Engineer: A tyrosine on one helix of human Death domain-associated protein 6 meets both chains of an antibody Fv.
The target sequence is: GPLGSGKKCYKLENEKLFEEFLELCKMQTADHPEVVPFLYNRQQRAHSLFLASAEFCNILSRVLSRARSRPAKLYVYINELCTVLKAHSAKKKLN
The starting Fv is: VH: QVQLQESGPGLVKPSETLSLTCTVSGGSINNGNVYWTWIRQSPGKGLEWIGHIIYSIGTSYNPSLKSRLTISIDTSKTQFSLKLSSVTAADTAIYYCVRDDLQLDTAIWGQGTMVTVSS VL: DIQMTQSPSSLSASVGDRVTITCQASQDIKKDLNWYQQKPGKAPKLLIYDATSLATGVPSRFSGSGSGTDFTFTISSLQPEDIATYFCQHLDTNGSAFGGGTKVEIK

Here is the predicted structure of the unmutated complex.
Amino acid sequence: GPLGSGKKCYKLENEKLFEEFLELCKMQTADHPEVVPFLYNRQQRAHSLFLASAEFCNILSRVLSRARSRPAKLYVYINELCTVLKAHSAKKKLN
Amino acid sequence: QVQLQESGPGLVKPSETLSLTCTVSGGSINNGNVYWTWIRQSPGKGLEWIGHIIYSIGTSYNPSLKSRLTISIDTSKTQFSLKLSSVTAADTAIYYCVRDDLQLDTAIWGQGTMVTVSS
Amino acid sequence: DIQMTQSPSSLSASVGDRVTITCQASQDIKKDLNWYQQKPGKAPKLLIYDATSLATGVPSRFSGSGSGTDFTFTISSLQPEDIATYFCQHLDTNGSAFGGGTKVEIK
């Protein structure tokens, strides 16, 4: 189709995938309640263009699929996601 | 290559605190993808997970031991430790420290140290 | 908490035999299951991780299968050096549990 008419918007899909990942974290890191707020804060600081991108969609899909099939590795995937979000930060660092 | 070595007294009196240290050599201890783990083994209970600590995240403890148990990391000495208070004969076991690396899919065990609780 | 039920508690087989050991988890643990070998006087050695993946340096006669609640460990052709006790282990962010072990002996 014309430019833009067949292009899928990933913003809402990525928001859904990220919330699914947060819910998994909530269930699997109950002893560490700071994990979910930490991840949310990292997502809030990232560039909106990246958060709406196909690249982020692919990363979220892969991380979520792996976390569902191998929950024991959840912190590995949390650390991977944090690294990616930090690399696309839109805001200066806060303490 | 990473090596783990348990150290501590082999004999502990009932009601006292069992204190063990695991010295990590050939690698760092500040890895968020590693579970630094204590496991014990006895003839009556087999292998029993005691607890683990993940650098900068925190600890998880076996519920049956939690009220008597502390696990901690000392990054300056590249060590992690176990303290189990109010011990009884039921705590007699071989104690292992373990590096469970969930990123590399490896498990490195110390050679184990026998701890006997006796008067 | 998750409990691991391992069977049999012991078995005896001939060199060259196929050996099968099972573990059942009390709830769905996906593929978060390891298999260990322990020889007398030694620490356990990881053989299989993530239910099916062979650890580095482990002979290919060892294998694992399953997901969810039912898991199987297989030695395709038992060798004399495989005399040991074998354990399954579930490990996740909140803790770990071991099966009761299976002592494997040669007839």
How do they fit together?

Analyst: Every structure and outcome here is a computed prediction, with nothing measured experimentally. H: and L: mark the antibody's heavy and light chains, target residues have no prefix, and numbering runs sequentially along each chain.

That tyrosine is Tyr75, which lies against H:Tyr35, H:Ile54, H:Ile57 and L:Thr93. The target loop just before it presents Arg70, Pro71, Ala72 and Lys73, and antibody aspartates pair with both its positive charges.

Engineer: What comes of asparagine in place of H:Ser60 and glycine in place of L:Asp92?

Analyst: The serine, in CDR-H2, grazes Asp31 and His32, while the aspartate, in CDR-L3, rests against Ala72. The modelled interaction gets stronger, making this variant the current lead. H:Asn60 hydrogen-bonds to His32, L:Gly92 hardly reaches Ala72, and L:Thr93 gains a bond to the Pro71 backbone. These bonds may outweigh some lost packing against the target loop, though neither edit can be credited alone.

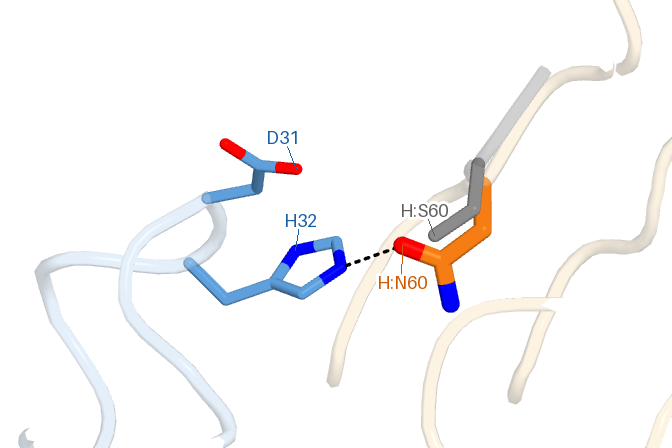
Asparagine in place of H:Ser60 near Asp31 and His32, with the old side chain gray, the new one orange and target residues blue. The close-ups each come from a single predicted structure, whose polar contacts are dashed; the description keeps to bonds found in a majority of the models.

Engineer: And tyrosine in place of H:Gly58, with tryptophan in place of L:Lys30?

Analyst: The glycine skims His32, and the lysine, in CDR-L1, leans on Pro71. Predicted binding is sharply reduced. No reliable bound arrangement emerges, so crowding by the added rings is only a guess.

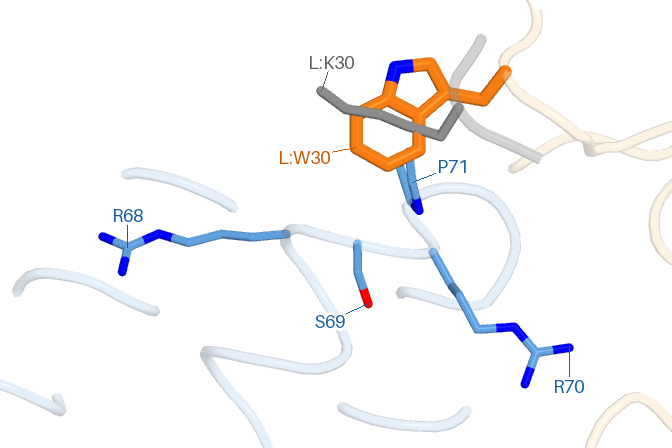
Tryptophan in place of L:Lys30, with Ser69, Arg70 and Pro71.

Engineer: What about leucine in place of H:Asp105, lysine in place of L:Gly92 and glutamine in place of L:Asn94?

Analyst: The aspartate, in CDR-H3, forms a salt bridge with Lys73. The glycine is near Ala72, and the asparagine bonds to the Gln28 backbone. The calculation strongly disfavors this variant and cannot place it with confidence. Leucine cannot pair with a charge, which may contribute.

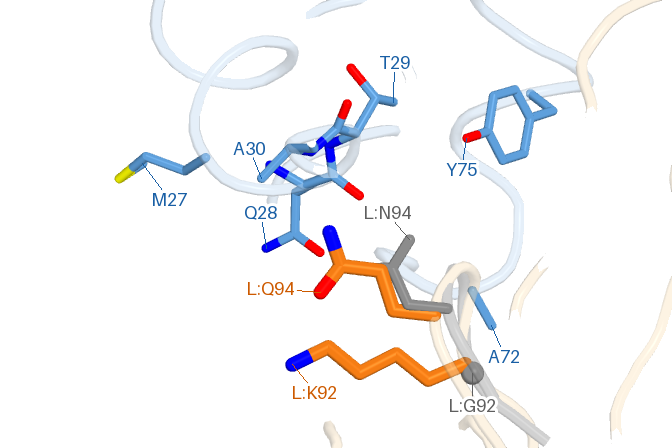
Glutamine in place of L:Asn94 and lysine in place of L:Gly92, with Gln28, Ala72 and Tyr75.

Engineer: How does threonine in place of L:Asp32 fare?

Analyst: This CDR-L1 aspartate sits against Ala72 and hydrogen-bonds to its backbone. The edit is predicted to impair binding severely. Threonine keeps the contact but loses the bond, suggesting that the target backbone needs a well-placed acceptor such as the carboxylate.

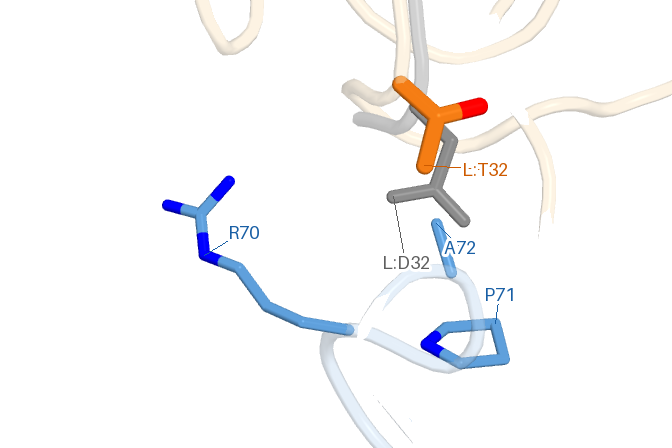
Threonine in place of L:Asp32, beside Arg70, Pro71 and Ala72.

Engineer: And phenylalanine in place of H:Tyr35?

Analyst: In the current lead, this CDR-H1 tyrosine lies against Tyr75. Predicted binding is improved, and the edit is carried forward. Phenylalanine keeps the ring contact, while H:Leu102 gains a backbone hydrogen bond to Lys73 and L:Asp50 loses its bridge to that lysine. The hydroxyl's starting bond to Ala72 is already absent in the preceding lead, so removing an unpaired polar group may help.

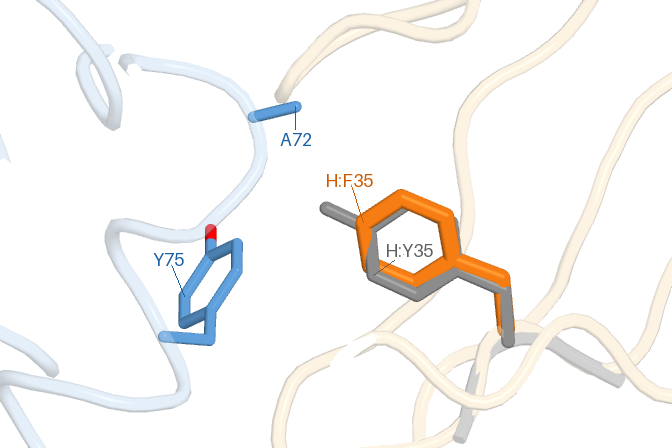
Phenylalanine in place of H:Tyr35, with Ala72 and Tyr75.

Engineer: Suppose there is phenylalanine in place of H:Ile57, valine in place of H:Leu102 and lysine in place of L:Asp32.

Analyst: The isoleucine nestles among His32, Val35 and Tyr75. The leucine touches Ala72 and bonds to Lys73, and the aspartate contacts Pro71 and holds the Ala72 backbone. The modelled interaction gets much weaker, with no dependable structure. Lysine cannot accept the aspartate's hydrogen bond and brings positive charge toward a basic loop, but any of these edits could contribute.

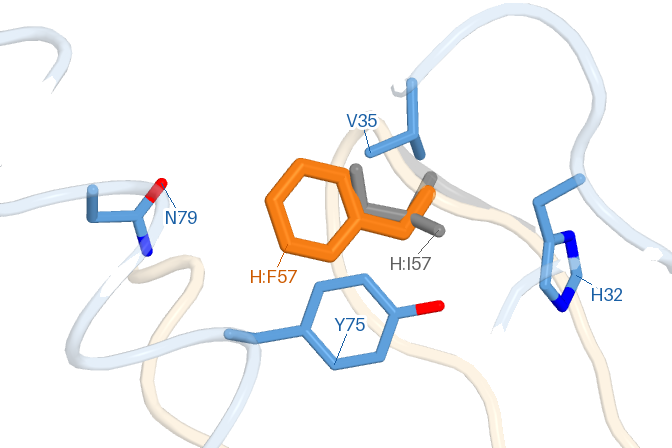
Phenylalanine in place of H:Ile57 near His32, Val35 and Tyr75, with the variant laid onto the earlier design's pose.

Engineer: What does glutamate in place of H:Gly58 do?

Analyst: The glycine has only a glancing contact with His32. This edit is expected to reduce affinity greatly. Glutamate adds no firm contact, H:Phe35 and H:Ile54 come away from Tyr75, and H:Gly32 loses a backbone bond to Asn79, despite gains along the target loop. Together with the tyrosine variant, this suggests that CDR-H2 needs glycine's small size or flexibility here.

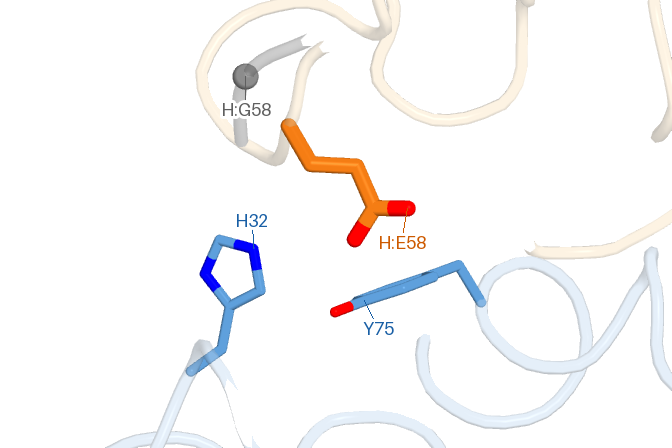
Glutamate in place of H:Gly58 near His32 and Tyr75, with the old binder laid onto the new pose.

Engineer: How about methionine in place of H:Leu102 and tyrosine in place of H:Asp105?

Analyst: Both original residues engage Lys73, by backbone bond and salt bridge respectively, and the leucine also meets Ala72. Predicted binding is reduced. Methionine still reaches Ala72 and tyrosine lies against Lys73, but both polar links vanish, which probably explains the cost.

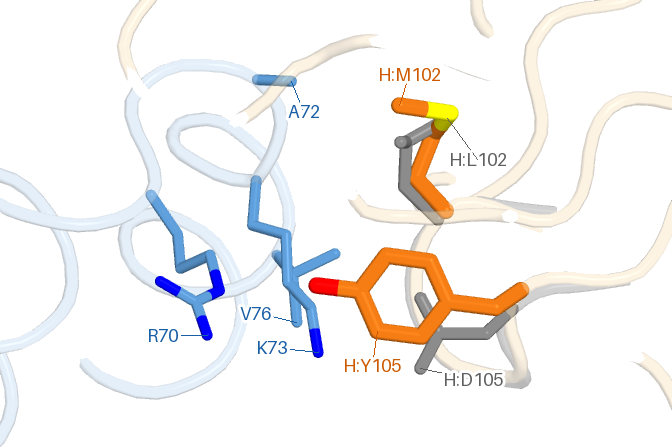
Methionine in place of H:Leu102 and tyrosine in place of H:Asp105, with Ala72 and Lys73.

Engineer: And isoleucine in place of H:Thr59, with phenylalanine in place of L:Asp32?

Analyst: The threonine brushes His32, while the aspartate adjoins Pro71 and bonds to Ala72. The pair is heavily disfavored by the calculation, and its placement is uncertain. Phenylalanine cannot make that bond, a plausible cause shared with threonine and lysine at this light-chain position.

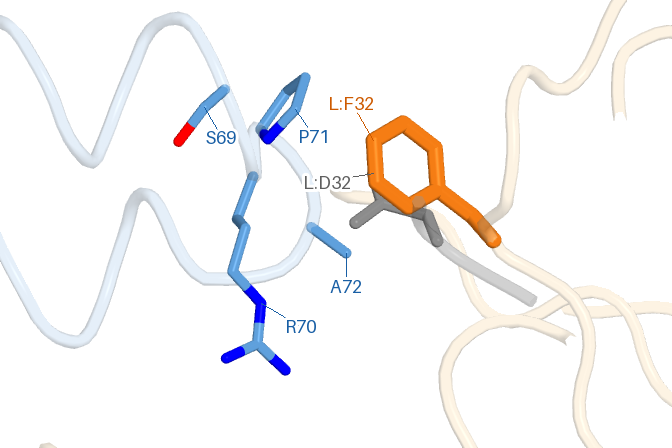
Phenylalanine in place of L:Asp32, with Arg70, Pro71 and Ala72.

Engineer: What follows from histidine in place of H:Phe35 and isoleucine in place of L:Thr93?

Analyst: The phenylalanine contacts Tyr75. The threonine bonds to Gln28 and the Pro71 backbone and rests on Leu74 and Tyr75. Predicted binding is essentially unchanged, so the current lead stays. Histidine finds no steady contact, isoleucine keeps the packing without the bonds, and L:Asp50 regains Lys73. Gains and losses may cancel.

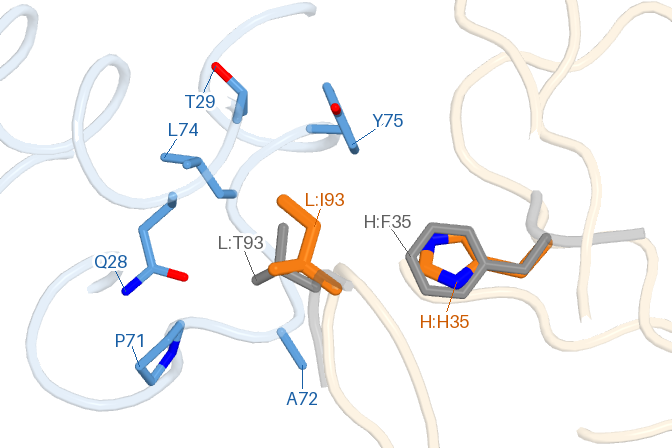
Isoleucine in place of L:Thr93 and histidine in place of H:Phe35, with Gln28, Leu74 and Tyr75.

Engineer: What about tryptophan in place of H:Asp105?

Analyst: That aspartate is the charge partner of Lys73. The modelled interaction gets far weaker. Tryptophan lies against the lysine, but neighboring H:Leu102 loses Ala72 and its Lys73 bond, and H:Gln103 loses Val76. The missing salt bridge likely matters, as with leucine and tyrosine here, and the bulk may also displace CDR-H3.

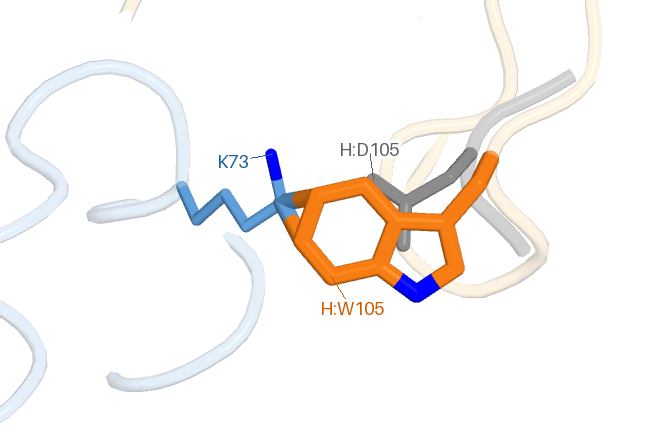
Tryptophan in place of H:Asp105, beside Lys73.

Engineer: Consider glutamate in place of L:Asp50, glutamate in place of L:Leu91 and lysine in place of L:Thr93.

Analyst: The aspartate, in CDR-L2, pairs with Arg70, the leucine grazes Ala72, and the threonine bonds to Gln28 and Pro71. The combination is predicted to impair binding greatly. L:Glu50 keeps the bridge, L:Glu91 scarcely meets the target, and L:Lys93 packs without hydrogen bonds. The heavy chain also loses contacts with Val35 and Ala72. Partly burying new charges may be the cost, but no edit is isolated.

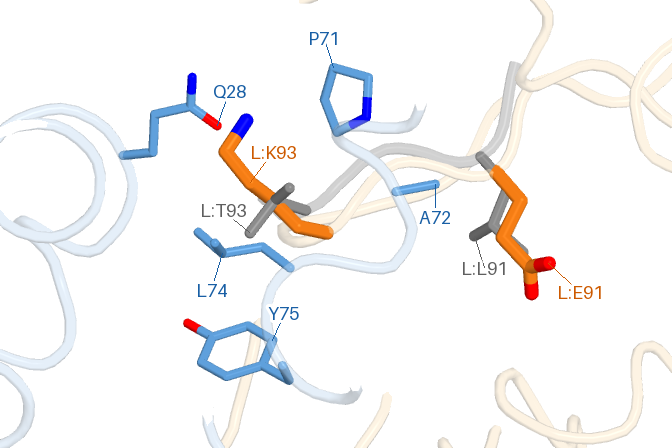
Lysine in place of L:Thr93 and glutamate in place of L:Leu91, with Gln28, Ala72, Leu74 and Tyr75.

Engineer: And leucine in place of H:Gly32, with asparagine in place of H:Ile57?

Analyst: The glycine's backbone bonds to Asn79, and the isoleucine spans His32, Val35 and Tyr75. Predicted binding is much reduced. Leucine loses the bond, and asparagine retains only His32. H:Phe35 and H:Ile54 also leave Tyr75, suggesting that the nonpolar cluster around it comes apart.

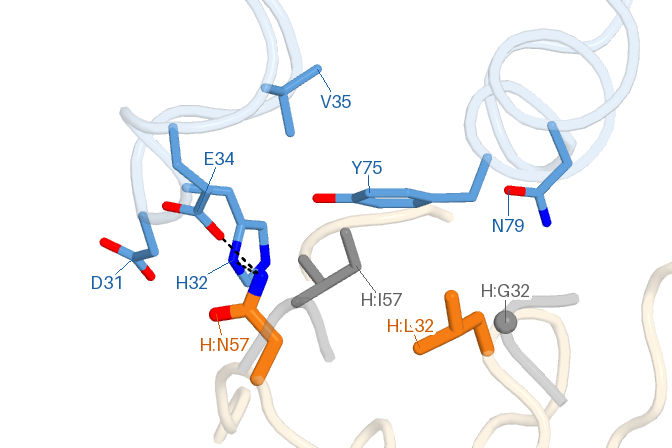
Asparagine in place of H:Ile57 and leucine in place of H:Gly32, with His32, Val35, Tyr75 and Asn79.

Engineer: What about alanine in place of H:Thr59, arginine in place of L:Leu91 and isoleucine in place of L:Thr93?

Analyst: H:Thr59 and L:Leu91 only skim His32 and Ala72 respectively, while L:Thr93 bonds to Gln28 and Pro71 beside Leu74 and Tyr75. This variant is favored by the calculation and becomes the current lead. Isoleucine fits against Gln28, Ala72, Leu74 and Tyr75, while alanine and arginine make little contact. L:Lys31 gains a backbone bond to Ser69, L:Asp32 meets Arg70 and L:Asp50 regains Lys73, although H:Phe35 leaves Tyr75 and H:Leu102 loses its bond. The light chain may sit more snugly, but isoleucine also appears in a neutral variant, so the credit belongs to the set.

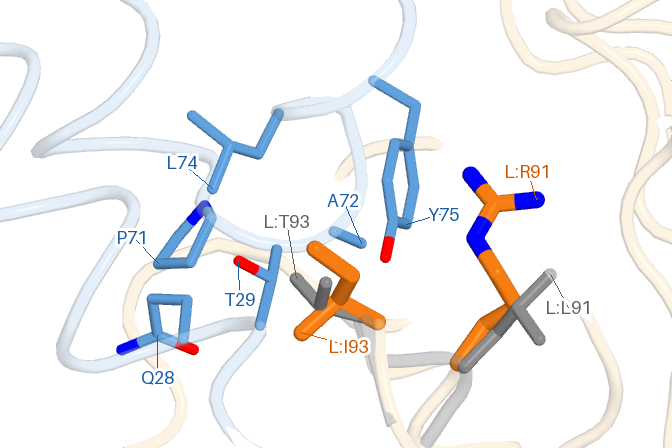
Isoleucine in place of L:Thr93 and arginine in place of L:Leu91, with Gln28, Ala72, Leu74 and Tyr75.

Engineer: How does tryptophan in place of H:Leu102 fare?

Analyst: The leucine now rests against Ala72 and Lys73. The edit is expected to reduce affinity sharply. Tryptophan keeps only Ala72, and the light chain loses contacts with Ser69 and Arg70. The large ring may shift the antibody along that loop.

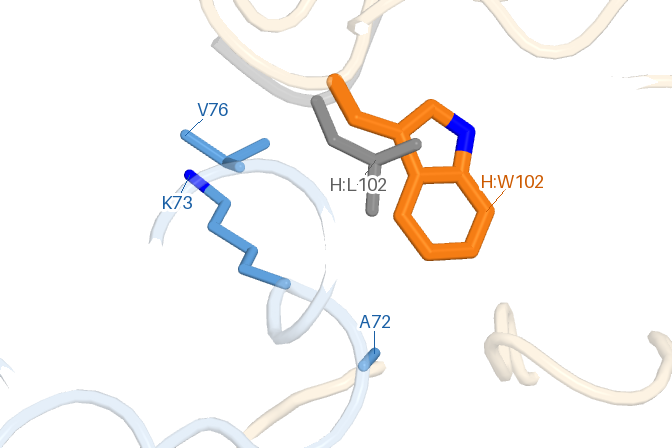
Tryptophan in place of H:Leu102, with Ala72, Lys73 and Val76.

Engineer: And glycine in place of H:Ala59?

Analyst: The alanine makes only faint contact with His32. Predicted binding is about the same, and alanine is retained. Glycine is equally marginal, so this side chain probably contributes little.

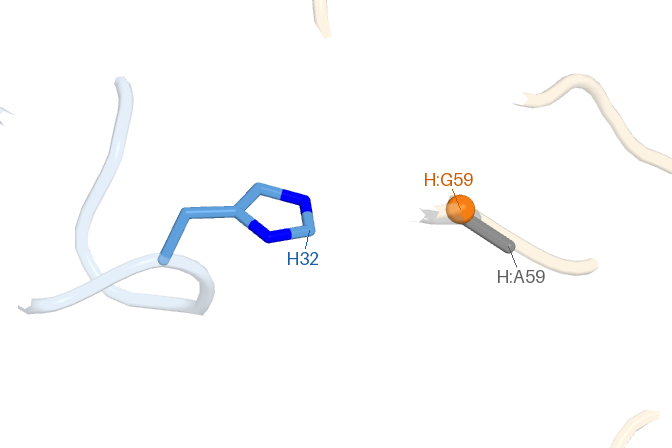
Glycine in place of H:Ala59, near His32.

Engineer: What happens with threonine in place of H:Gly32 and aspartate in place of H:Leu102?

Analyst: The glycine bonds to Asn79, and the leucine covers Ala72 and Lys73. The modelled interaction gets much weaker. Threonine still bonds to Asn79, and aspartate touches Lys73 and Val76, gaining a backbone bond to the lysine but no salt bridge. It leaves Ala72, and H:Ile57 leaves Val35. Lost nonpolar packing may outweigh the new bonds, including one from L:Arg91 to Ala72.

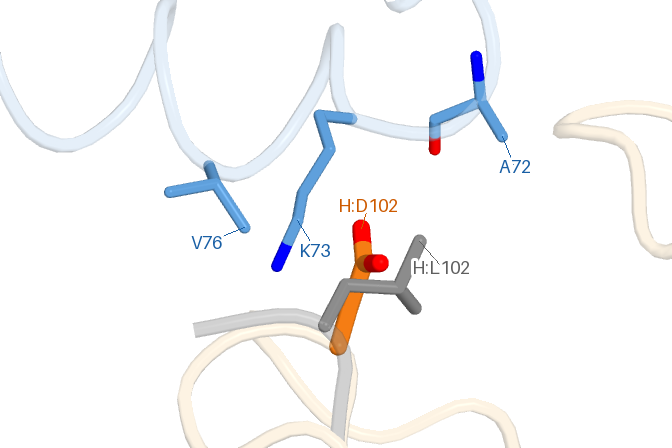
Aspartate in place of H:Leu102, with Ala72, Lys73 and Val76.

Engineer: Which design is best overall?

Analyst: The one carrying H:Phe35, H:Ala59, H:Asn60, L:Arg91, L:Gly92 and L:Ile93. Its interface is confidently modelled, and its predicted binding is greatly improved over the start.
Its sequence is: VH: QVQLQESGPGLVKPSETLSLTCTVSGGSINNGNVFWTWIRQSPGKGLEWIGHIIYSIGANYNPSLKSRLTISIDTSKTQFSLKLSSVTAADTAIYYCVRDDLQLDTAIWGQGTMVTVSS VL: DIQMTQSPSSLSASVGDRVTITCQASQDIKKDLNWYQQKPGKAPKLLIYDATSLATGVPSRFSGSGSGTDFTFTISSLQPEDIATYFCQHRGINGSAFGGGTKVEIK

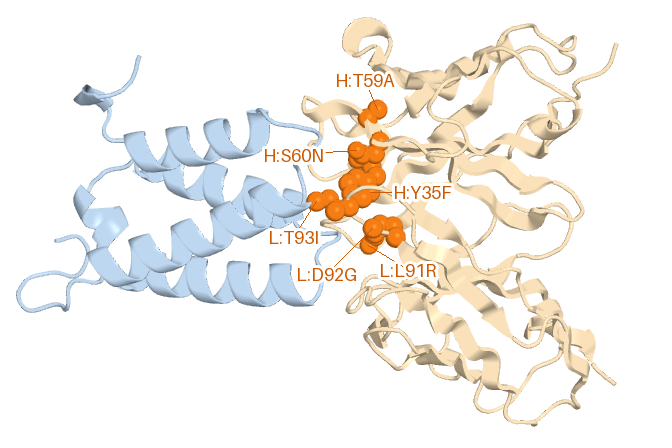
The whole final complex, with the target pale blue, the binder pale orange and side chains that differ from the start as orange spheres.

Engineer: So what does this target want from a binder?

Analyst: The predictions favor carboxylates along its basic loop: L:Asp32 at the Ala72 backbone, H:Asp105 at Lys73, and L:Asp50 between Arg70 and Lys73. Single edits support the first two most directly.

They also favor medium-sized nonpolar side chains, with H:Ile54, H:Ile57 and L:Ile93 around Tyr75 and H:Leu102 over Ala72, and they prefer phenylalanine to tyrosine at H:35. Hydrogen bonds line the rim, from H:Gly32 and H:Asn33 to Asn79, H:Asn60 to His32, and L:Asn94 to Gln28.

The calculation disfavors replacing L:Asp32 or H:Asp105, enlarging H:Gly58, or putting tryptophan at H:102. On the less certain evidence of combined edits, it also disfavors enlarging H:Gly32 and placing polar or charged side chains at H:57 and H:102.